Side-chain requirements of a minibinder against a GNAT family protein

The surface covered by the binder comprised the target's N-terminal strand, the end of a nearby helix and several adjoining loops. The target was a GNAT family protein from Campylobacterales, possibly a single domain of it, and the binder was a miniprotein of 70 residues.

Target sequence: MILENEIIQLRPYILEKDNLILKKQYLDWIQYYENIEYINSVSLLINDDVNFIENSFNRFTAKNSQGFFIYHKDSKKFVGTVKLDKIDFFRKQGEFGIMIAEKDFKNKNIGTFSMELILNYTFKILGLHRIWGGTAQNNIGMQKLFKKFGFKEEGRQRESIYVNGVYQDGFLYGLLKKEWEKN

Starting binder sequence: MRSIEIRLSFEEAKRLLKLAEKYGPLDFILSRFKPSEDGKDVILYLYDEDFEDEELSIAINNVFQEFVQQ

Modelled complex:
């Protein structure tokens, strides 16, 4: 099931399971993204490239986790990932995450288009009650994206993120369905 | 936002229609299907105003919550 508008497609990981070029591109993104945003190198140290890719695809194709590759229609390029993770169908909530990995696309509103699709999917299609997410103290772009869509700050986890040998605070954001409907 | 577009394979569309029959919004879902430009897929068009009907919204939510857990 692909979610789309005129600009982008959110393509489920399962549809790209045989896309070896994209899988290699995804590895390159994750190594670079982890060096900037936070350290997640333990999984790369423990697993080889094949096991890392397989684990990521299994993780984000589970019933409680929906991962998508972001496809930019006009350029015909994959530019990052977005997820609705930790989906709880009883409490009706999920976690938003996004990575816009391609440098040329960081200033093209891809985050805005992806958030619009995910919020419509979360609140209108799945009928969830709440969506939440976190970001690093130094990730100003992600903080602005949460604020743009009316997310409220729910907490600051002191030194919960470790990136490039530096501890940073983690900021927590949440959005209720009723708050999104008013905007 | 006016709409969301959901692209489905024919097999996915068949599964969705069975669930729409179960939960009630079959005629509504069918009225929102269009073929993709290449004819290989089905696109479901949903608009903001469709979700102003609370009974329809609940039916759609039930369909998709079960669909994604199959």
């Amino acid at each position: 099931m692909i979610l789309e508008n005129e600009i982008i497609q959110l393509r489920p990981y399962i549809l790209e399971k045989d896309n070896l070029i994209l899988k290699k591109q995804y590895l390159d993104w994750i190594q670079y993204y982890e060096n900037i945003e936070y350290i997640n190198s333990v999984s790369l140290l423990i697993n080889d490239d094949v096991n890392f890719i397989e684990n990521s695809f299994n993780r984000f194709t589970a019933k409680n986790s929906q991962g998508f590759f972001i496809y930019h229609k006009d350029s015909k390029k994959f530019v990052g990932t977005v997820k609705l993770d930790k989906i709880d169908f009883f409490r009706k909530q999920g976690e938003f995450g996004i990575m816009i990995a391609e440098k040329d696309f960081k200033n093209k509103n891809i985050g805005t288009f992806s958030m619009e699709l995910i919020l419509n999917y979360t609140f209108k299609i799945l009928g969830l009650h709440r969506i939440w997410g976190g970001t690093a103290q130094n990730n100003i772009g992600m903080q602005k994206l949460f604020k743009k869509f009316g997310f409220k700050e729910e907490g600051r986890q002191r030194e919960s993120i470790y990136v490039n040998g530096v501890y940073q605070d983690g900021f927590l954001y949440g959005l209720l369905k009723k708050e999104w409907e008013k905007n | 936002m006016r709409s969301i577009e959901i692209r489905l394979s024919f097999e996915e569309a068949k599964r969705l229609l069975k669930l729409a029959e179960k939960y009630g919004p079959l005629d509504f879902i069918l009225s929102r299907f269009k073929p993709s430009e290449d004819g290989k897929d089905v696109i479901l068009y949903l608009y903001d105003e469709d979700f102003e009907d609370e009974e329809l919204s609940i039916a759609i939510n039930n369909v998709f919550q079960e669909f994604v857990q199959q």

Nothing was measured at the bench: every structure was modelled, and every effect was judged from the computed interface. Each variant was compared with the template, meaning the best design up to that point. All mutations were in the binder.

The first variant was p.Pro35Leu/p.Leu46Phe. Pro35, in the second strand, had no stable contact with the target, while Leu46, in the third, only grazed target Ile125. The modelled interface improved, and the variant became the template. Leu35 remained out of contact, but Phe46 rested against Ile125. The larger ring probably filled space beside this hydrophobic residue, although the two mutations were not tested separately.

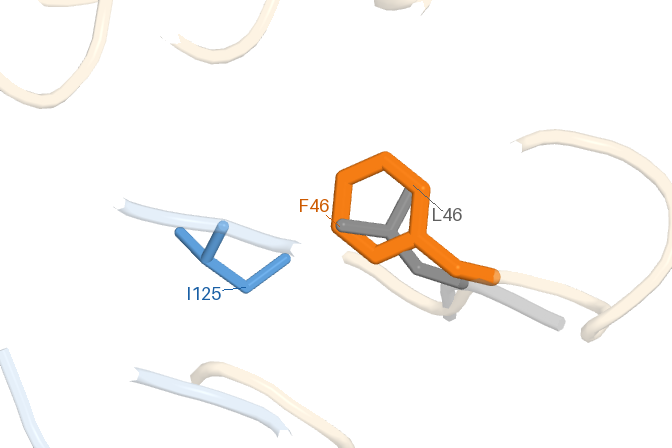
The p.Leu46Phe site beside target Ile125, with the old side chain in gray, the new one in orange and target residues in blue. In every panel, a dashed line is a polar contact in that particular model; the description keeps to bonds found in a majority of the models.

In the binder's third helix, p.Phe51Ile replaced a ring that lay against target Lys124 and Ile125. The variant was predicted to bind much worse and was discarded. Ile51 kept Lys124 but no longer reached Ile125, a loss that may have mattered in this template.

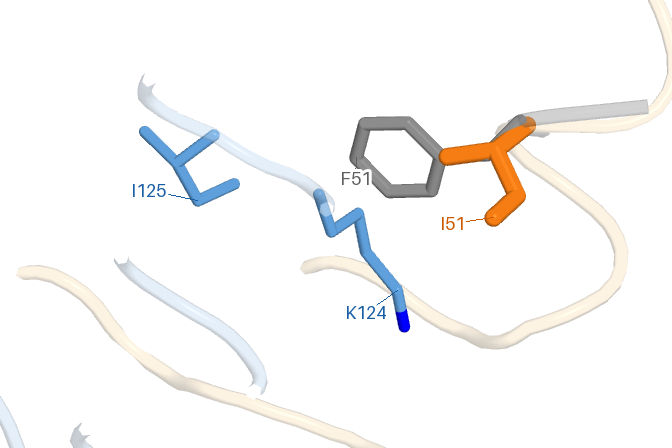
The p.Phe51Ile site with target Lys124 and Ile125.

The mutation p.Glu5Arg fell in the first strand, where Glu5 hydrogen-bonded backbone to backbone with target Glu4 while holding a like charge close to it. The change was predicted to stabilize the complex and was carried forward. Arg5 preserved the strand pairing and formed a salt bridge with target Glu6, so repulsion had plausibly given way to attraction along this acidic edge. Binder Ile4 also shifted toward target Lys124, away from Leu3, Leu117 and Tyr121.

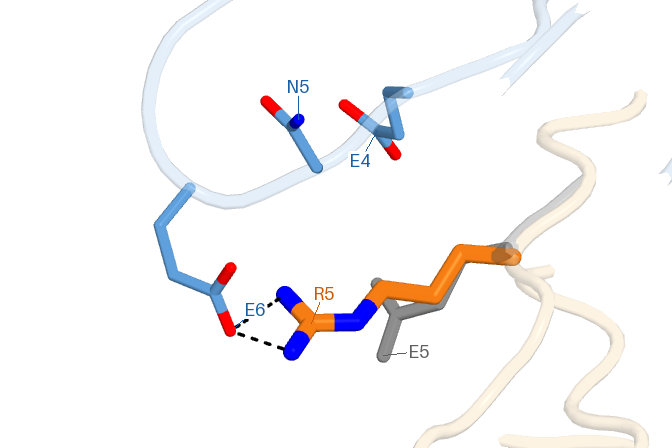
The p.Glu5Arg site with target Glu4, Asn5 and Glu6.

With p.Phe51His, the ring touching target Lys124 and Ile125 was exchanged for a smaller, more polar one. The modelled interface deteriorated sharply, and Phe51 was retained. The variant could not be placed on the target with confidence, so its contacts were unknown; histidine may have been too polar for this site.

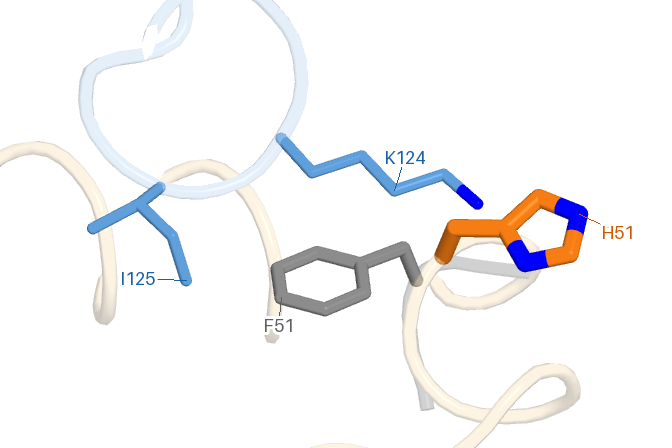
The p.Phe51His variant laid onto the earlier design's pose, with target Lys124 and Ile125.

The variant p.Phe51Ile/p.Gln69Met altered the same ring together with Gln69 of the fourth helix, which touched target Phe89 and hydrogen-bonded through its backbone to target Lys63. Predicted binding was essentially unchanged, and the template stood. Met69 kept those contacts, and Ile51 again lost Ile125. The binder's first two residues gained hydrogen bonds to target Asn120, Lys124 and Trp180. These, or the Arg5 now present, might have offset the isoleucine's earlier cost.

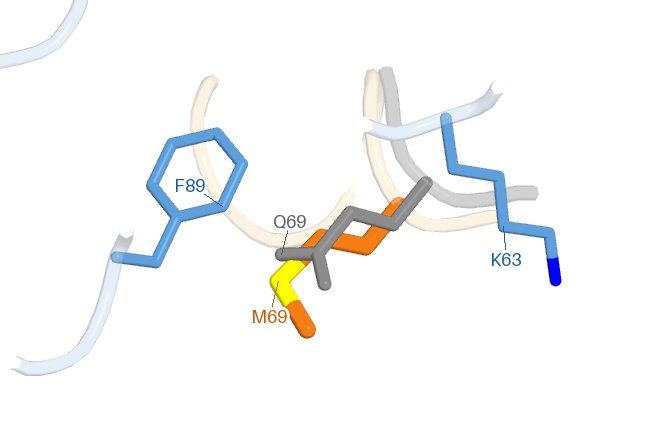
The p.Gln69Met site with target Lys63 and Phe89.

Next, p.Ser3Glu placed an acid at a first-strand position that lacked any lasting target contact. The modelled interface neither improved nor deteriorated, and the mutation was not kept. Glu3 lay near the like-charged target Glu6, apparently at little cost on this fringe of the site.

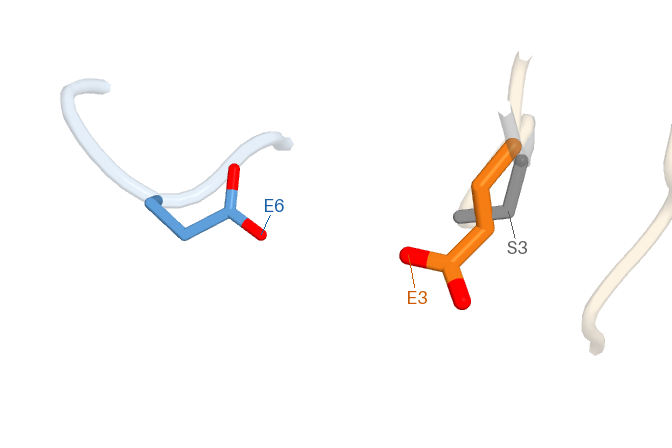
The p.Ser3Glu site with target Glu6.

In p.Arg5Phe/p.Arg7Tyr, both first-strand arginines became aromatic. Arg5 had formed a salt bridge with target Glu6, and Arg7 one with target Glu4 while also lying against target Ile2. The variant was predicted to bind worse and was set aside. Backbone pairing survived and Tyr7 hydrogen-bonded to Glu4, but both salt bridges disappeared, suggesting that neutral rings could not replace positive charge here.

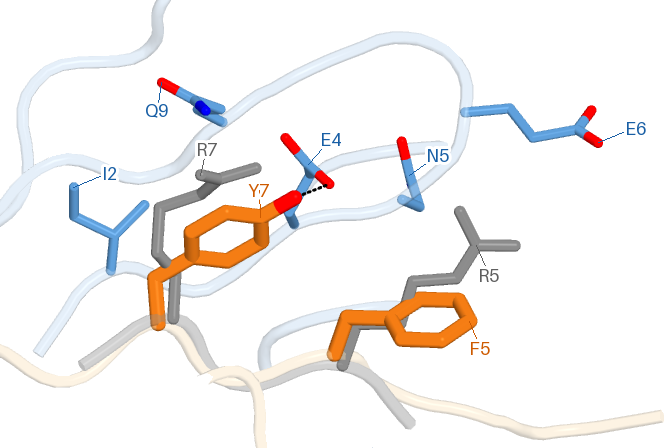
The p.Arg5Phe/p.Arg7Tyr sites with target Ile2, Glu4, Asn5, Glu6 and Gln9.

The mutation p.Val68Ala shortened a fourth-helix side chain that contacted target Gln66, Phe89 and Leu126. It left predicted binding about the same and was not adopted. Ala68 only brushed these residues, and binder Gln69 lost its bond to target Lys63, so these contacts near the helix end seemed to contribute little.

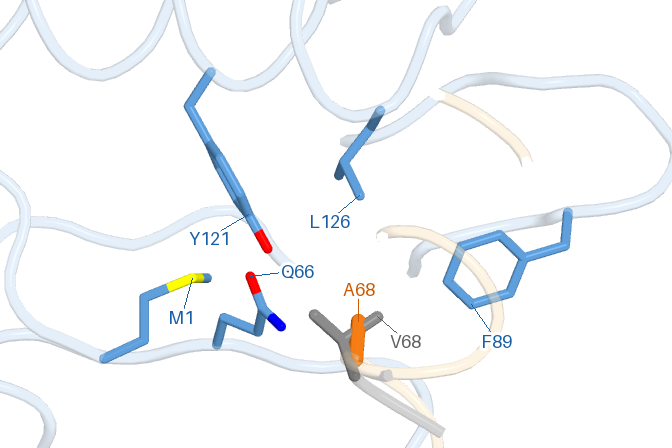
The p.Val68Ala site with target Met1, Gln66, Phe89, Tyr121 and Leu126.

A single exchange, p.Arg7Phe, removed the arginine that lay along target Ile2 and paired its charge with target Glu4. This was predicted to destabilize the complex, so Arg7 stayed. Phe7 still touched both residues and kept the backbone bond to Ile2, but its salt bridge was gone, as was that between binder Arg5 and target Glu6. Lost charge pairing was the likely cause.

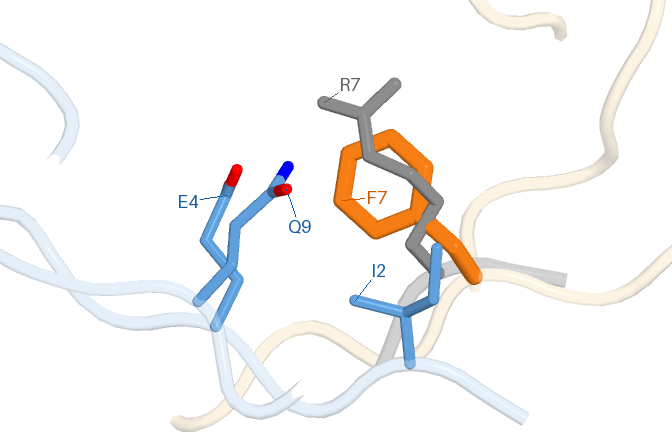
The p.Arg7Phe site with target Ile2, Glu4 and Gln9.

The variant p.Ile4Phe/p.Phe51Ile changed two residues that both touched target Lys124 and Ile125, with first-strand Ile4 also reaching target Asn120. The modelled interface was comparable to that of the template, which was retained. Phe4 left Lys124 but added target Leu3, Leu117 and Tyr121, and binder Ser3 bonded to target Glu6. The broader hydrophobic contact may have compensated for Ile51 missing Ile125, though Phe4 was never tested alone.

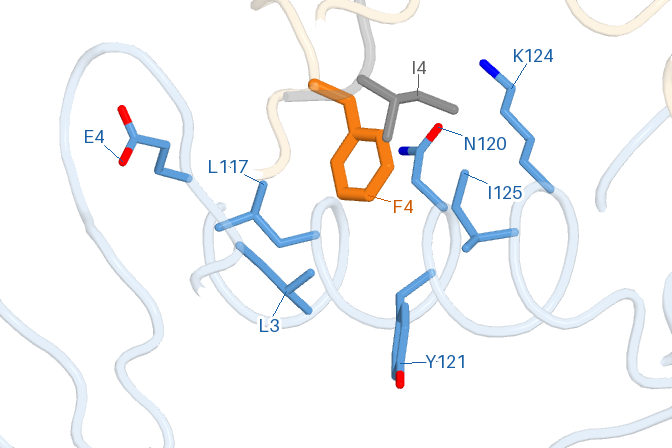
The p.Ile4Phe site with target Leu3, Glu4, Leu117, Asn120, Tyr121, Lys124 and Ile125.

Three positions changed in p.Leu8Val/p.Asp48Glu/p.Gln69Lys. Leu8 had touched target Met1, third-helix Asp48 had formed a salt bridge with target Lys124, and Gln69 had met target Lys63 and Phe89. No clear change in binding was predicted, and none of the mutations was kept. Val8 and Lys69 held on to Met1 and Phe89, respectively, but the Lys63 bond was lost and Glu48 made no stable contact. The Lys124 salt bridge thus appeared dispensable in this combination.

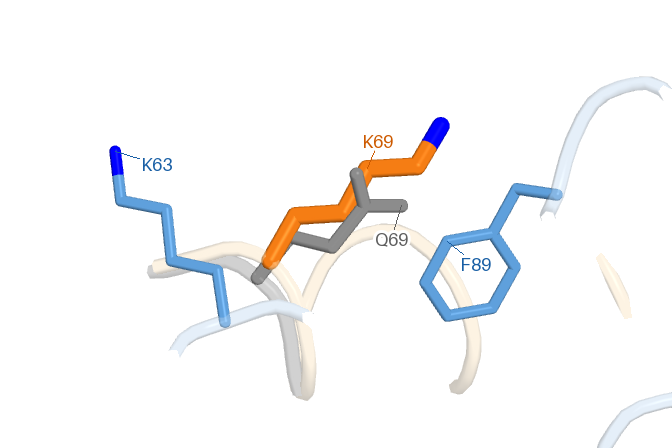
The p.Gln69Lys site with target Lys63 and Phe89.

In the fourth helix, p.Gln65Arg replaced a residue that leaned on target Phe89 and hydrogen-bonded to the backbone of target Leu126. The effect on the modelled interface was neutral, leaving the template in place. Arg65 kept both contacts and added a bond to the target Gly127 backbone, but its approach to the positively charged target Lys92 perhaps cancelled the gain.

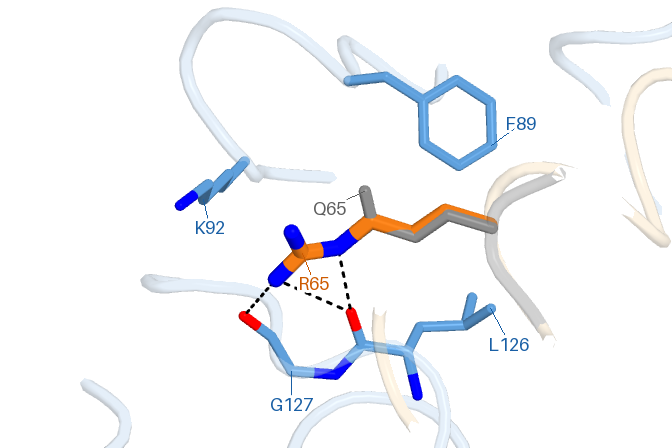
The p.Gln65Arg site with target Phe89, Lys92, Leu126 and Gly127.

The variant p.Arg5His/p.Asn61Phe changed the partner of target Glu6 along with fourth-helix Asn61, which hydrogen-bonded to the backbone of target Lys124 and Ile125. It was predicted to destabilize the complex severely and was rejected. His5 kept only the strand pairing, while Phe61 touched target Lys124 and Gly127 without hydrogen bonding. An amide can satisfy exposed backbone groups at a helix end, whereas a phenyl ring cannot, but the lost salt bridge may have shared the blame.

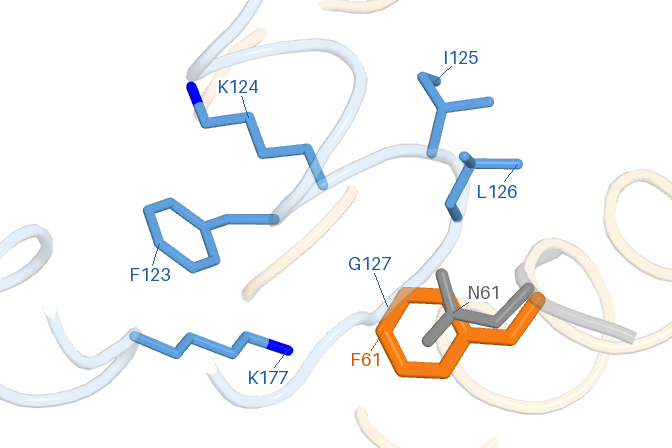
The p.Asn61Phe site with target Phe123, Lys124, Ile125, Leu126, Gly127 and Lys177.

In p.Arg7His/p.Asp48Gln/p.Asn61Trp, the same asparagine was replaced together with the salt-bridge partners of target Glu4 and Lys124. Far worse binding was predicted, and the template was unchanged. His7 and Gln48 made hydrogen bonds, to target Glu4 and Asn120 respectively, in place of the salt bridges. Trp61 reached target Lys177 and kept the Lys124 backbone bond but lost that to Ile125. A bulky ring again looked ill-suited here, although no single mutation could be held responsible.

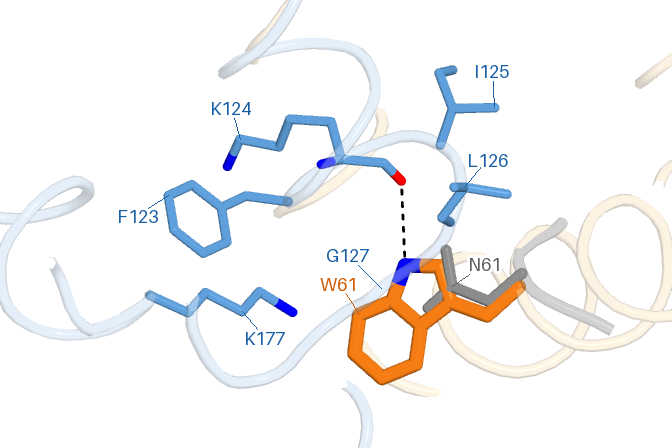
The p.Asn61Trp site with target Phe123, Lys124, Ile125, Leu126, Gly127 and Lys177.

The conservative p.Arg2Lys affected a loop residue with no persistent target contact. Predicted binding hardly moved, and Arg2 was retained. The lysine likewise stayed clear of the target, and the accompanying loss of the bond from binder Gln69 to target Lys63 had no evident cost.

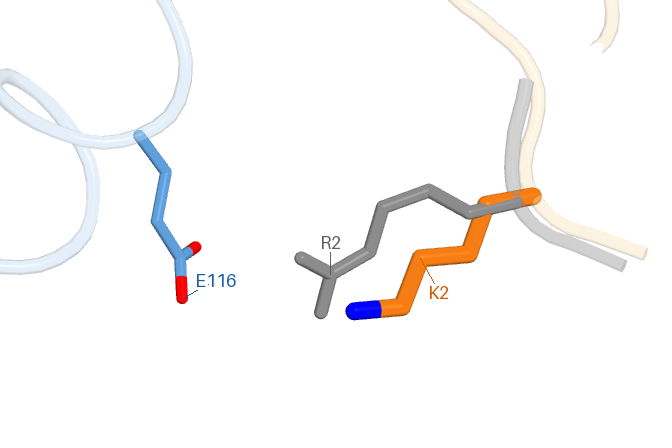
The p.Arg2Lys site with target Glu116.

The variant p.Met1Pro/p.Pro25Ile/p.Gln65Ile combined two positions without stable target contacts, at the N-terminus and in the second helix, with the glutamine that met target Phe89 and the Leu126 backbone. The modelled interface improved, making this the new template. Pro1 and Ile25 remained out of contact, while Ile65 gave up the hydrogen bond and nestled against both Phe89 and Leu126. A hydrophobic side chain plausibly suited this nonpolar patch, though the other mutations could have acted through the binder's fold.

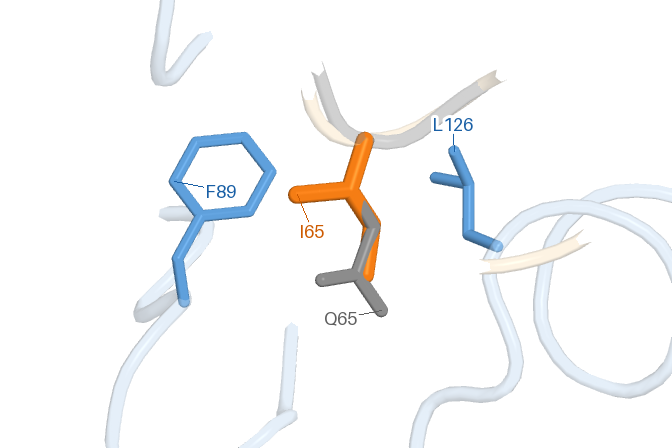
The p.Gln65Ile site with target Phe89 and Leu126.

The mutation p.Phe64Tyr added a hydroxyl to a fourth-helix ring that sat against target Met1 and Ile125. The variant was predicted to bind worse and was dropped. Tyr64 retained both contacts, but binder Val68 lost target Leu126. The contacts did not fully explain the result; the hydroxyl may have been poorly accommodated among nonpolar neighbours.

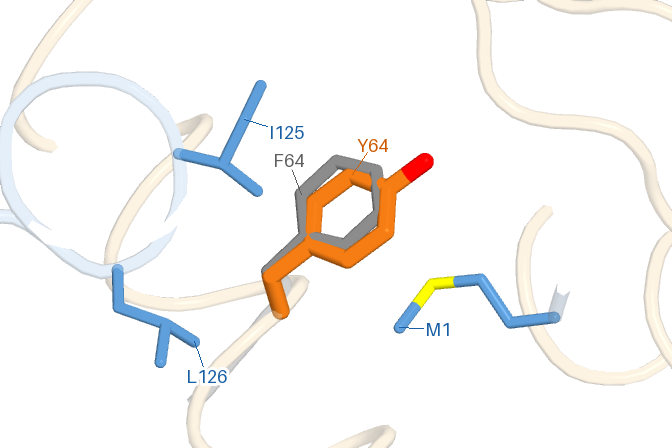
The p.Phe64Tyr site with target Met1, Ile125 and Leu126.

The best design overall therefore carried p.Met1Pro/p.Glu5Arg/p.Pro25Ile/p.Pro35Leu/p.Leu46Phe/p.Gln65Ile. Its interface was modelled with confidence, and it was predicted to bind far better than the starting design.

Final binder sequence: PRSIRIRLSFEEAKRLLKLAEKYGILDFILSRFKLSEDGKDVILYFYDEDFEDEELSIAINNVFIEFVQQ

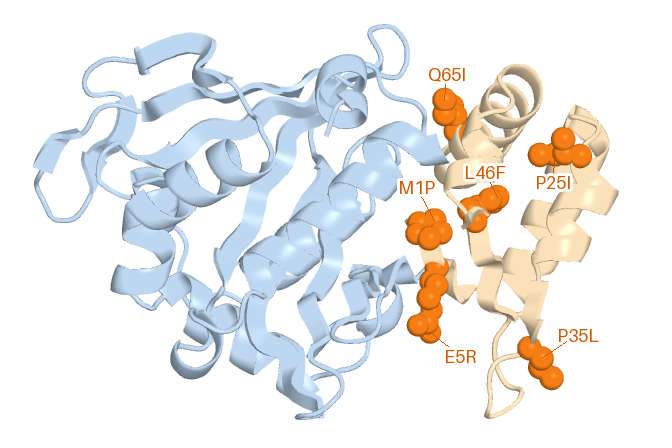
The whole final complex, with the target in pale blue, the binder in pale orange and side chains that differ from the start as orange spheres.

Taken together, the predictions favored a binder strand paired with target Ile2 and Glu4, carrying arginines at positions 5 and 7 to meet target Glu6 and Glu4. They also favored nonpolar cover for target Met1, Ile125, Leu126 and Phe89, with phenylalanine at binder positions 46, 51 and 64 and isoleucine at 65, although Phe46 and Ile65 were supported only in combination with other mutations. The small amide of binder Asn61 appeared well matched to the backbone at the end of the target helix. Binder positions 2, 3, 68 and 69 tolerated the changes tried, and isoleucine at 51 was tolerated only in some backgrounds. The models argued against an acid at position 5, loss of positive charge at 7, more polar rings at 51 or 64 and, less directly, bulky aromatics at 61.